The binder covers a patch of strands and loops on a bacterial HNH endonuclease, where the start of the target chain, a tryptophan, a tyrosine and a lysine lie beside a glycine-rich loop. Computation, not experiment, supplies every structure here and every verdict on whether binding rises, falls or holds.

Target sequence, possibly one domain of the protein: MNLVKNATGSSRWPKPSTGESSWLEYWEKQVGHKARHCGHCGDTSHNNLVGAHVQKVYGGKEIYITPLCRGCNQLTNSFWVNTELVRVPNGL

Starting minibinder, 93 residues long: SRKEWRKKIRKHFKEVAKLVKALIEQQLPNPDDADEVWNRFKDLFSEKAFEKFMEENAGITSYEDLLDAFDEHVEKAMPKIMKRIREIKAANQ

Backbone model:
């Protein structure tokens, strides 16, 4: 479990530079399996999941990708996630 | 200042303690089970834990690094708590 918040302005981030068509696909390649649920609410509808950009609430500036449903990707508060966090380098 | 850093970290200990307790209660609807888990792990977020944390990290020279150390403290605690929650859930099924 990680305590995270959605990164500000996450819609500004383009597709991954590594060639994936979405950040969710990037995450799935990095962890080696498909996203099975929203990391916060547990929604299992894969076509409702996005590769959300999150920051650790008490961590540094690093941006991570984790699967969230579209509703949880709109949260403005801190929340727990149980899915893997995949680091994205600054400037991407 | 280090006085401001200390004040912020103490507040973070109190905030995360409330969030962890709420998570336990959400995961374990039986209040006796939730109390067992909370009472076992609450000392990781206590005033004593805060004082020990600040003493152990007295050599840190930036707030960003101190906050990273606090994140690590929380990240180390959560697997232990979640393991006990899963054990109770498995025993109840």
């Amino acid at each position: 479990m990680n305590l995270v918040k959605n990164a500000t302005g996450s819609s500004r981030w383009p597709k991954p530079s590594t060639g994936e068509s979405s950040w969710l696909e990037y995450w799935e390649k990095q962890v080696g399996h498909k996203a099975r649920h929203c990391g916060h609410c547990g929604d299992t509808s894969h076509n409702n999941l996005v590769g959300a950009h999150v920051q650790k609430v008490y961590g540094g500036k690093e941006i991570y990708i984790t699967p969230l449903c579209r509703g949880c990707n709109q949260l403005t508060n801190s929340f727990w996630v149980n899915t893997e966090l995949v680091r994205v380098p600054n400037g991407l | 200042s280090r006085k401001e850093w200390r004040k912020k970290i103490r507040k973070h200990f109190k905030e995360v303690a409330k969030l962890v307790k709420a998570l336990i209660e959400q995961q374990l609807p039986n209040p006796d089970d939730a109390d067992e888990v909370w009472n076992r792990f609450k000392d990781l977020f206590s005033e004593k834990a805060f004082e020990k944390f600040m003493e152990e990290n007295a050599g840190i020279t930036s707030y960003e690094d101190l906050l990273d150390a606090f994140d690590e403290h929380v990240e180390k605690a959560m697997p232990k708590i979640m393991k006990r929650i899963r054990e109770i859930k498995a025993a109840n099924q």

Binder helices 1 and 4 form the starting interface. The target's Tyr58 is surrounded by binder His12, Val16, Leu67, Phe70 and Asp71, while its Met1, Leu3 and Trp80 meet a group of hydrophobic side chains. Binder Asp71 and Glu75 both form salt bridges with target Lys56. Each step mutates the parent sequence, meaning the best binder so far.

Step 1 is E15K+L19E+E75Y+M82S. In the binder, Glu15 grazes target Tyr58, Leu19 lies against target Leu3 and Trp80, Glu75 bonds to target Asn2 and Lys56, and Met82 touches target Met1. The variant scores far below the parent sequence. It has no reliably modelled pose. Placing a charge against hydrophobic residues and removing a salt bridge are plausible costs, but they cannot be separated.

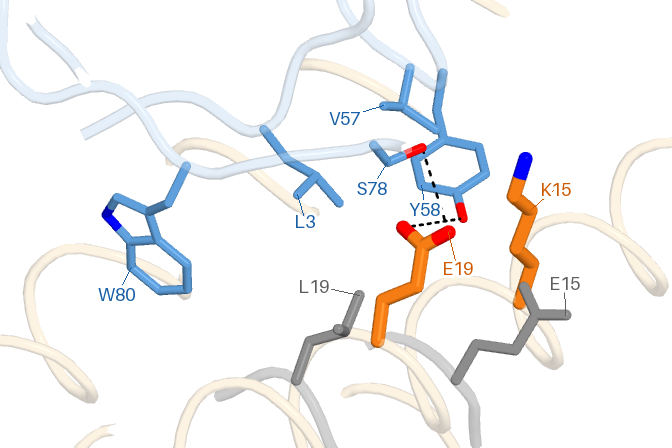
L19E and E15K near target Leu3, Tyr58 and Trp80, with old side chains gray, new ones orange and target residues blue. The close-ups each come from a single predicted structure, whose polar contacts are dashed; only those that persist from model to model count as bonds in the text.

Step 2, D71Y, replaces the aspartate that pairs with target Lys56 and rests against Tyr58. This is predicted to be very harmful. The binder can no longer be placed with confidence, which suggests that a large ring fits poorly in this polar spot.

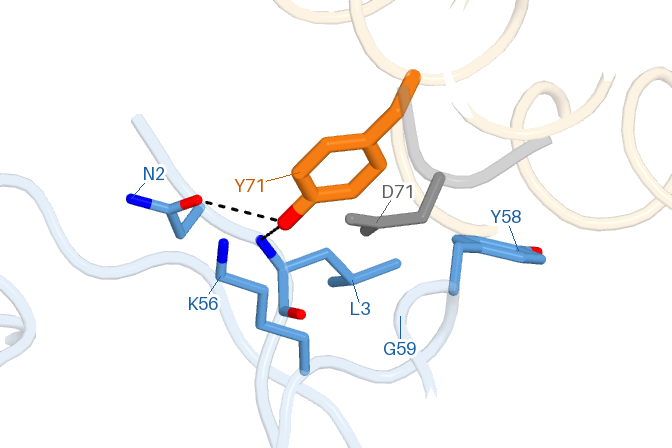
D71Y beside target Lys56, Tyr58 and Gly59.

Step 3, L23F, changes a leucine in contact with target Met1 and Trp80. The mutation is computed to be favorable and is carried forward. Phe23 keeps both partners, although binder Leu19 loses touch with Trp80. The broader aromatic face probably covers the methionine and tryptophan better.

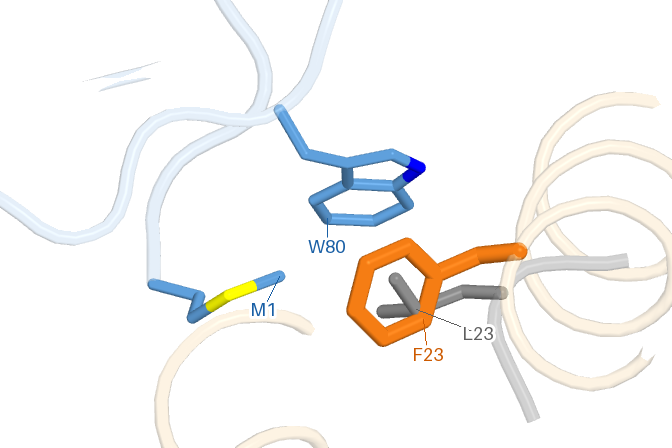
L23F with target Met1 and Trp80.

In step 4, D71N removes the charge from the aspartate that contacts target Lys56 and Tyr58. The variant underperforms in silico. Asn71 still lies against the tyrosine but forms no salt bridge, and in this background nothing appears to compensate.

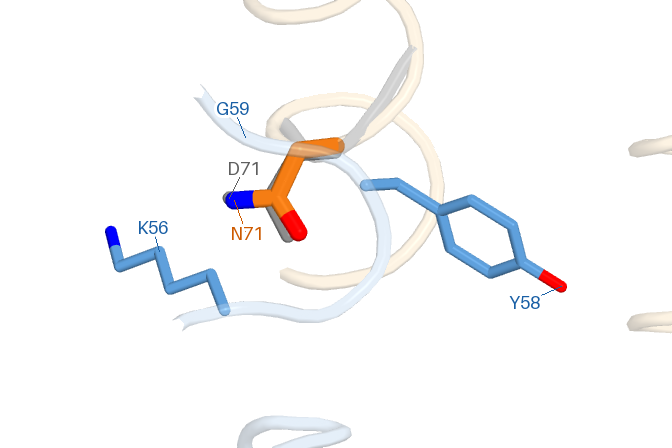
D71N near target Lys56, Tyr58 and Gly59.

Step 5 combines V16M+D68N+F70Y+D71G. Binder Val16, Phe70 and Asp71 all border target Tyr58, Asp71 also pairs with target Lys56, and Asp68 hydrogen-bonds to the backbone of target Gly60. The set is computed to be strongly unfavorable. No dependable complex emerges, perhaps because several walls of the tyrosine's pocket change together.

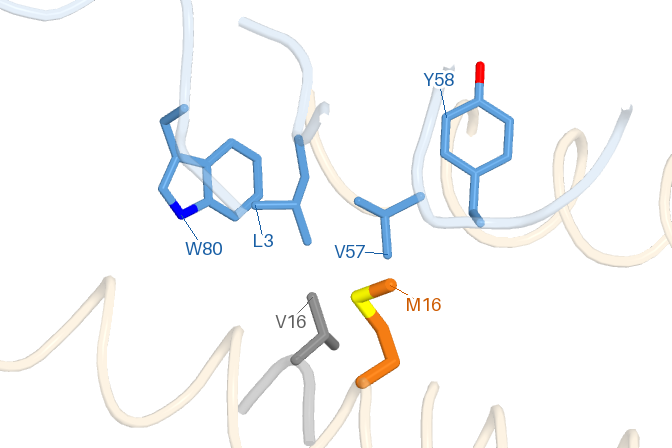
V16M among target Leu3, Tyr58 and Trp80.

Step 6 is V16F+L67T+D68H+E75T. Binder Val16 and Leu67 flank target Tyr58, Asp68 bonds to target Gly60, and Glu75 engages target Asn2 and Lys56. The result scores far below the parent sequence, and its placement is uncertain. Crowding the tyrosine on one side while trimming its support on the other may contribute, as may the altered polar groups.

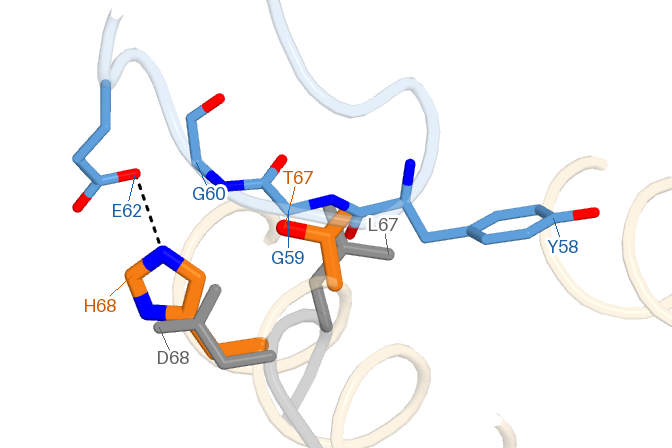
D68H and L67T by target Tyr58, Gly59, Gly60 and Glu62.

Step 7, L19H, puts histidine in place of a leucine that touches target Leu3. It is predicted to be harmful. His19 reaches both Leu3 and Trp80 of the target, and binder Asp71 gains target Gly59, but binder Leu67 and Asp71 both lose Tyr58. The cost may therefore come from a looser hold on that tyrosine.

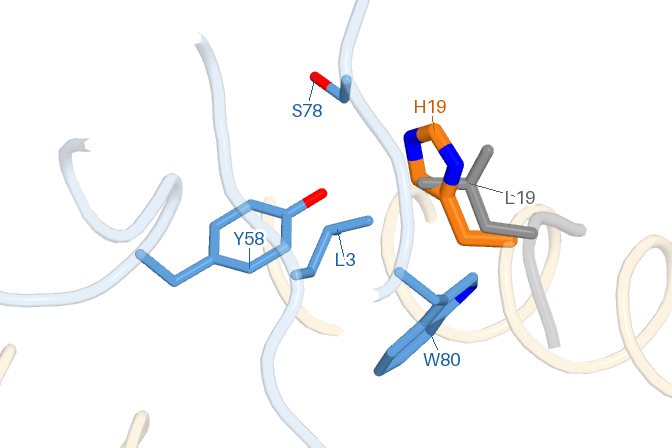
L19H with target Leu3, Tyr58, Ser78 and Trp80.

Step 8, E64D, shortens a glutamate that only brushes target Gly60. The mutation is predicted to be harmless but brings no gain, so it is not kept. Asp64 has no lasting target contact, and binder Asp68 loses its hydrogen bond to the Gly60 backbone, suggesting that this bond contributes little.

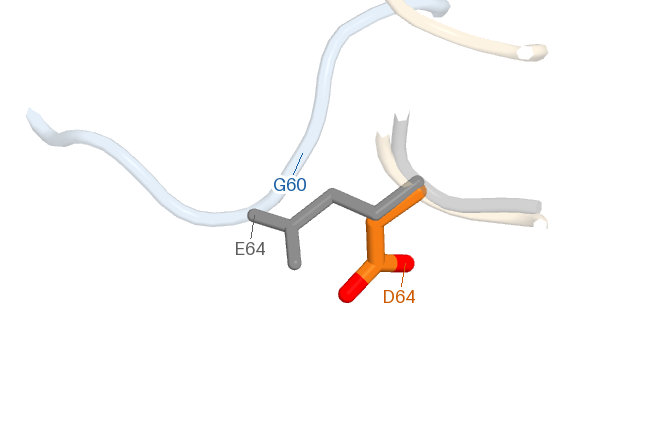
E64D near target Gly60.

Step 9, E64K+F70V, changes the same peripheral glutamate along with a phenylalanine lying against target Tyr58. The pair underperforms badly in silico and yields no trustworthy pose. Losing the ring beside the tyrosine is a likely cause, though the charge reversal is not tested alone.

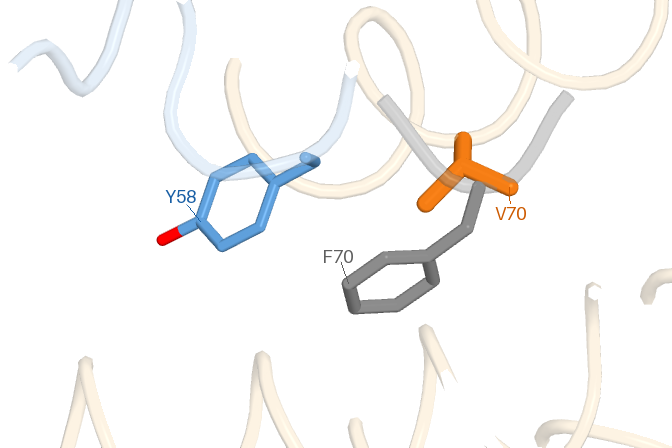
F70V beside target Tyr58.

Step 10 makes V16M+L19Y+F23A+F70I. Binder Val16 and Phe70 contact target Tyr58, Leu19 meets target Leu3, and Phe23 covers target Met1 and Trp80. Together the mutations are predicted to be very harmful. No clear binding arrangement remains, possibly because both hydrophobic parts of the interface lose an existing ring.

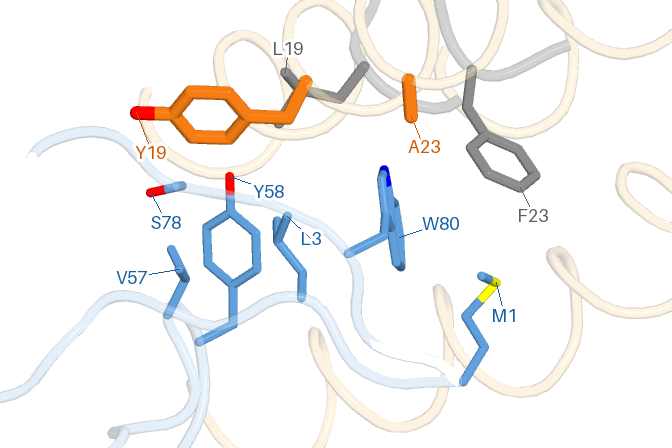
L19Y and F23A with target Met1, Leu3, Tyr58 and Trp80.

In step 11, L67Y enlarges a leucine adjoining target Tyr58. This single mutation scores far below the parent sequence. Its contacts cannot be assigned reliably, but a tyrosine may be too bulky so close to the target's glycine-rich loop.

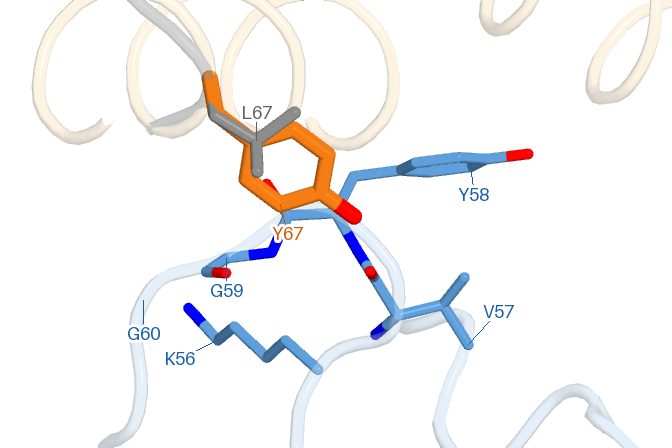
L67Y, laid onto the earlier design's pose, near target Tyr58, Gly59 and Gly60.

Step 12 is L19V+D68Q+D71A+E75V. Binder Leu19 touches target Leu3, while the three acidic residues between them contact target Asn2, Lys56, Tyr58 and Gly60. The combination is computed to be highly unfavorable, with no settled pose. Removing both polar partners of the target lysine is one plausible reason.

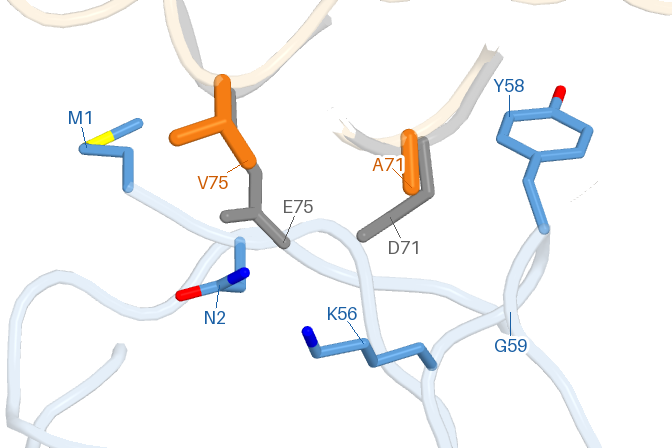
E75V and D71A, laid onto the earlier design's pose, by target Asn2, Lys56 and Tyr58.

Step 13, H12Y, replaces a histidine resting against target Tyr58. The variant underperforms the parent sequence in silico. Tyr12 keeps that contact, but binder Leu19 parts from target Leu3, so the larger ring may nudge helix 1 out of position.

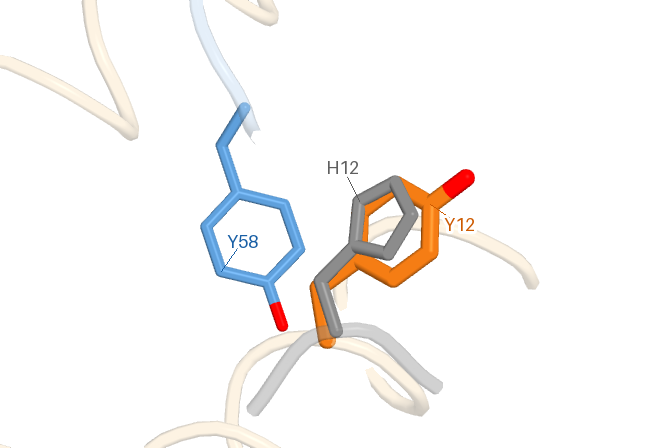
H12Y next to target Tyr58.

Step 14, P79A, changes a helix 4 proline that has no persistent contact with the target. It is predicted to be helpful and joins L23F in the parent sequence. Ala79 is likewise away from the target, and binder Glu75 loses its salt bridge to target Lys56, so the contacts do not explain the gain. Alanine may steady the helix by restoring the backbone hydrogen bond that proline cannot donate.

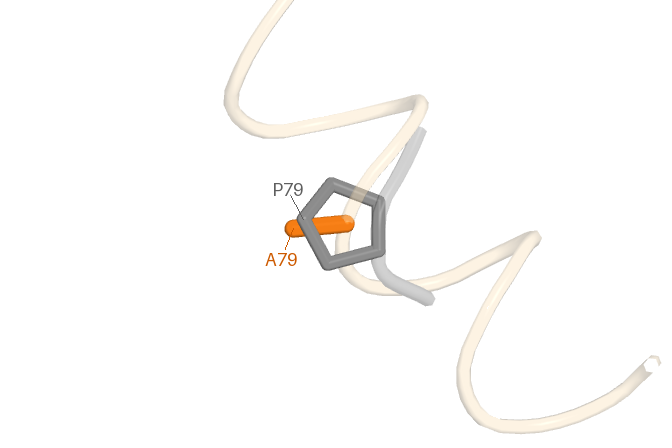
P79A, with no target residue close enough to draw.

Step 15 pairs V16L+L19H, at positions touching target Tyr58 and Leu3 respectively. The variant scores far below the parent sequence. Leu16 contacts target Trp80 as well as Tyr58, and His19 retains target Leu3, so these contacts offer no evident explanation. L19H was already unfavorable alone and may account for part of the drop.

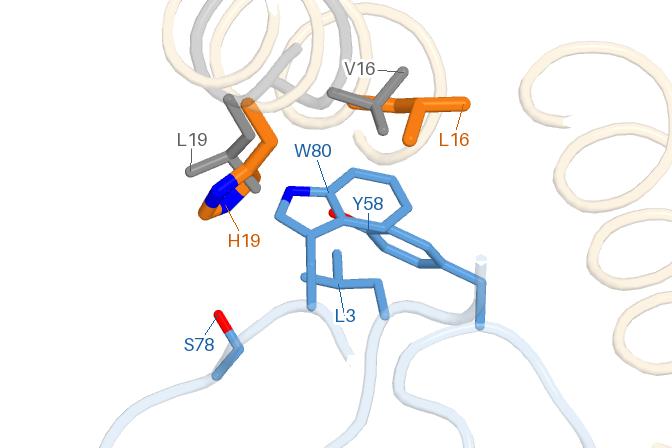
L19H and V16L among target Leu3, Tyr58 and Trp80.

Step 16 is E15Q+L19A+D71I+E75L. Binder Glu15 skims target Tyr58, Leu19 meets target Leu3, Asp71 holds target Lys56 and Tyr58, and Glu75 now only grazes target Met1 and Asn2. The set is predicted to be severely harmful. No convincing complex is modelled. As in step 12, nonpolar replacements may leave the target lysine without a polar partner.

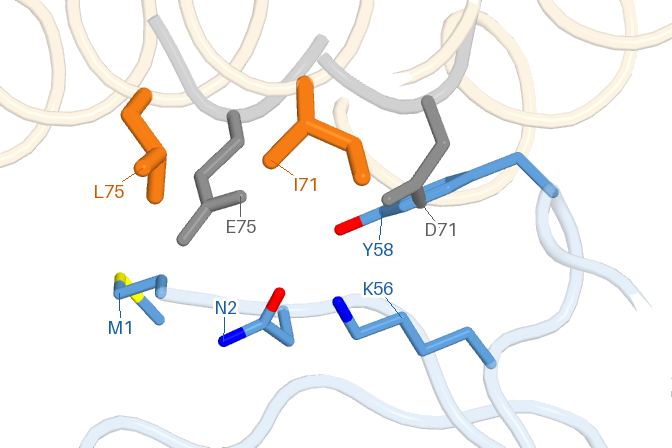
D71I and E75L with target Met1, Asn2, Lys56 and Tyr58.

Step 17 makes H12N+L19H+P29G+V74I. Binder His12, Leu19 and Val74 touch target Tyr58, Leu3 and Trp80 respectively, while Pro29 sits in a loop without a regular target partner. The variant outperforms the parent sequence in silico, and all four mutations are kept. Asn12 and His19 retain the old partners, and Ile74 spans target Trp80 and Tyr58. Binder Glu15 gains a hydrogen bond to that tyrosine as Asp71 loses contact with it, and Glu64 now touches target Lys61 and bonds to its backbone. The added contacts may outweigh any cost of His19, but no single mutation can be credited.

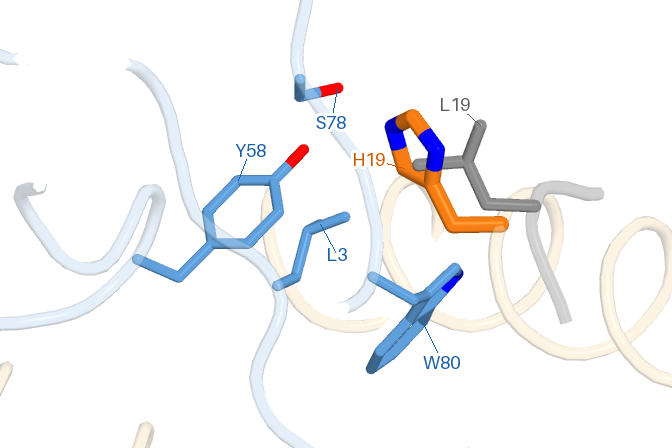
L19H near target Leu3, Tyr58, Ser78 and Trp80.

Step 18 is V16L+D71N. Binder Val16 contacts target Tyr58, while Asp71 lies against target Gly59 and forms the salt bridge with Lys56. The pair is computed to be favorable and is carried forward. Leu16 touches target Tyr58 and Trp80, and its backbone hydrogen-bonds to the tyrosine. Asn71 stays against target Lys56 and bonds to the Tyr58 backbone. Binder Glu15 and Glu64 lose their recent hydrogen bonds, and Glu64 leaves target Gly60. Both mutations appeared earlier in lower-scoring variants, so their value seems to depend on each other or on the changed background, where new bonds to the tyrosine may repay the lost salt bridge.

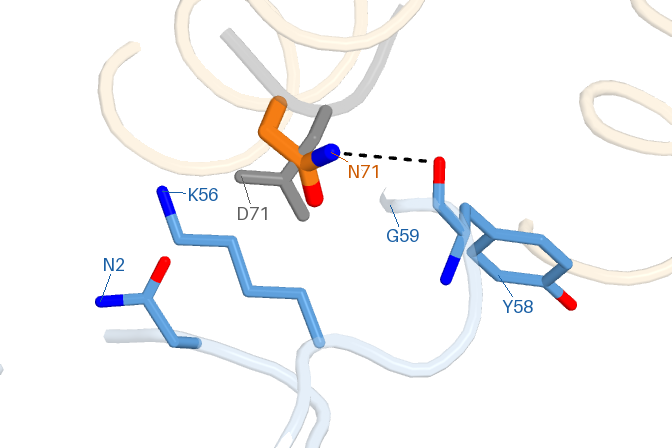
D71N with target Asn2, Lys56, Tyr58 and Gly59.

Step 19, M78I, replaces a methionine lying across target Met1 and Trp80. It scores below the parent sequence. Ile78 keeps both partners and binder Ile74 gains target Tyr58, so the contacts leave the loss unexplained. A flexible, unbranched side chain may simply fit this surface better.

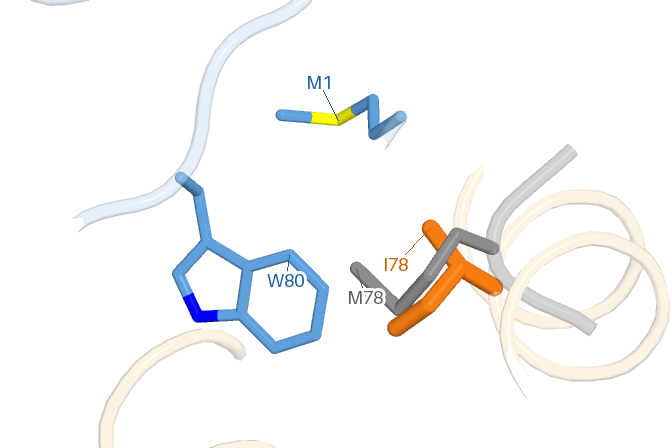
M78I beside target Met1 and Trp80.

The best design overall comes from step 18. It carries H12N+V16L+L19H+L23F+P29G+D71N+V74I+P79A, scores far above the starting binder and has a confidently predicted interface.

Its sequence: SRKEWRKKIRKNFKELAKHVKAFIEQQLGNPDDADEVWNRFKDLFSEKAFEKFMEENAGITSYEDLLDAFNEHIEKAMAKIMKRIREIKAANQ

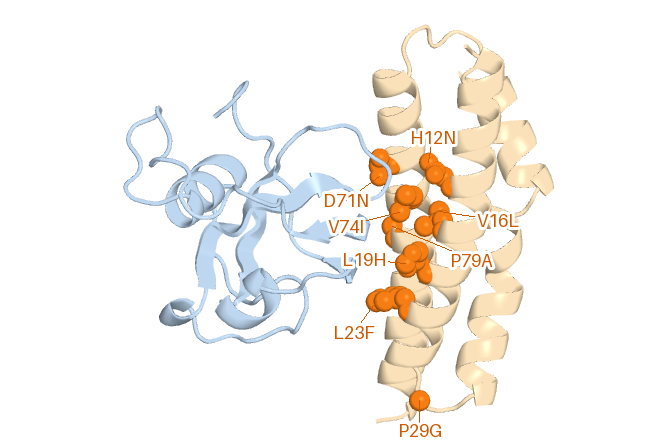
The final complex, with the target pale blue, the binder pale orange and side chains that differ from the start as orange spheres.

The predictions favor a binder that encloses target Tyr58 and covers the hydrophobic patch formed by Met1, Leu3 and Trp80. Around the tyrosine, the best design uses a small polar Asn12, Glu15, an aliphatic Leu16 and an aromatic Phe70, with Leu67 against neighboring target Gly59. Over the patch, the predictions prefer phenylalanine to leucine at binder position 23 and methionine to isoleucine at 78, supported by hydrophobic Val20, Ile74 and Met82. Binder His19 covers target Leu3, but it is unfavorable as a lone mutation.

Beside target Lys56, the models favor a compact polar residue at binder position 71: aspartate for a salt bridge, or asparagine where it can bond to the target Tyr58 backbone. Binder Glu75 stays against target Asn2, though it is never mutated alone. Away from the contacts, alanine is preferred to proline at position 79 in helix 4.

The changes to avoid on this evidence are tyrosine at binder positions 12, 67 and 71 and, less certainly because they occur only in combinations, replacing Phe70 or making positions 71 and 75 nonpolar. A conservative mutation that is computed to be unfavorable once can still merit another test after its neighbors change.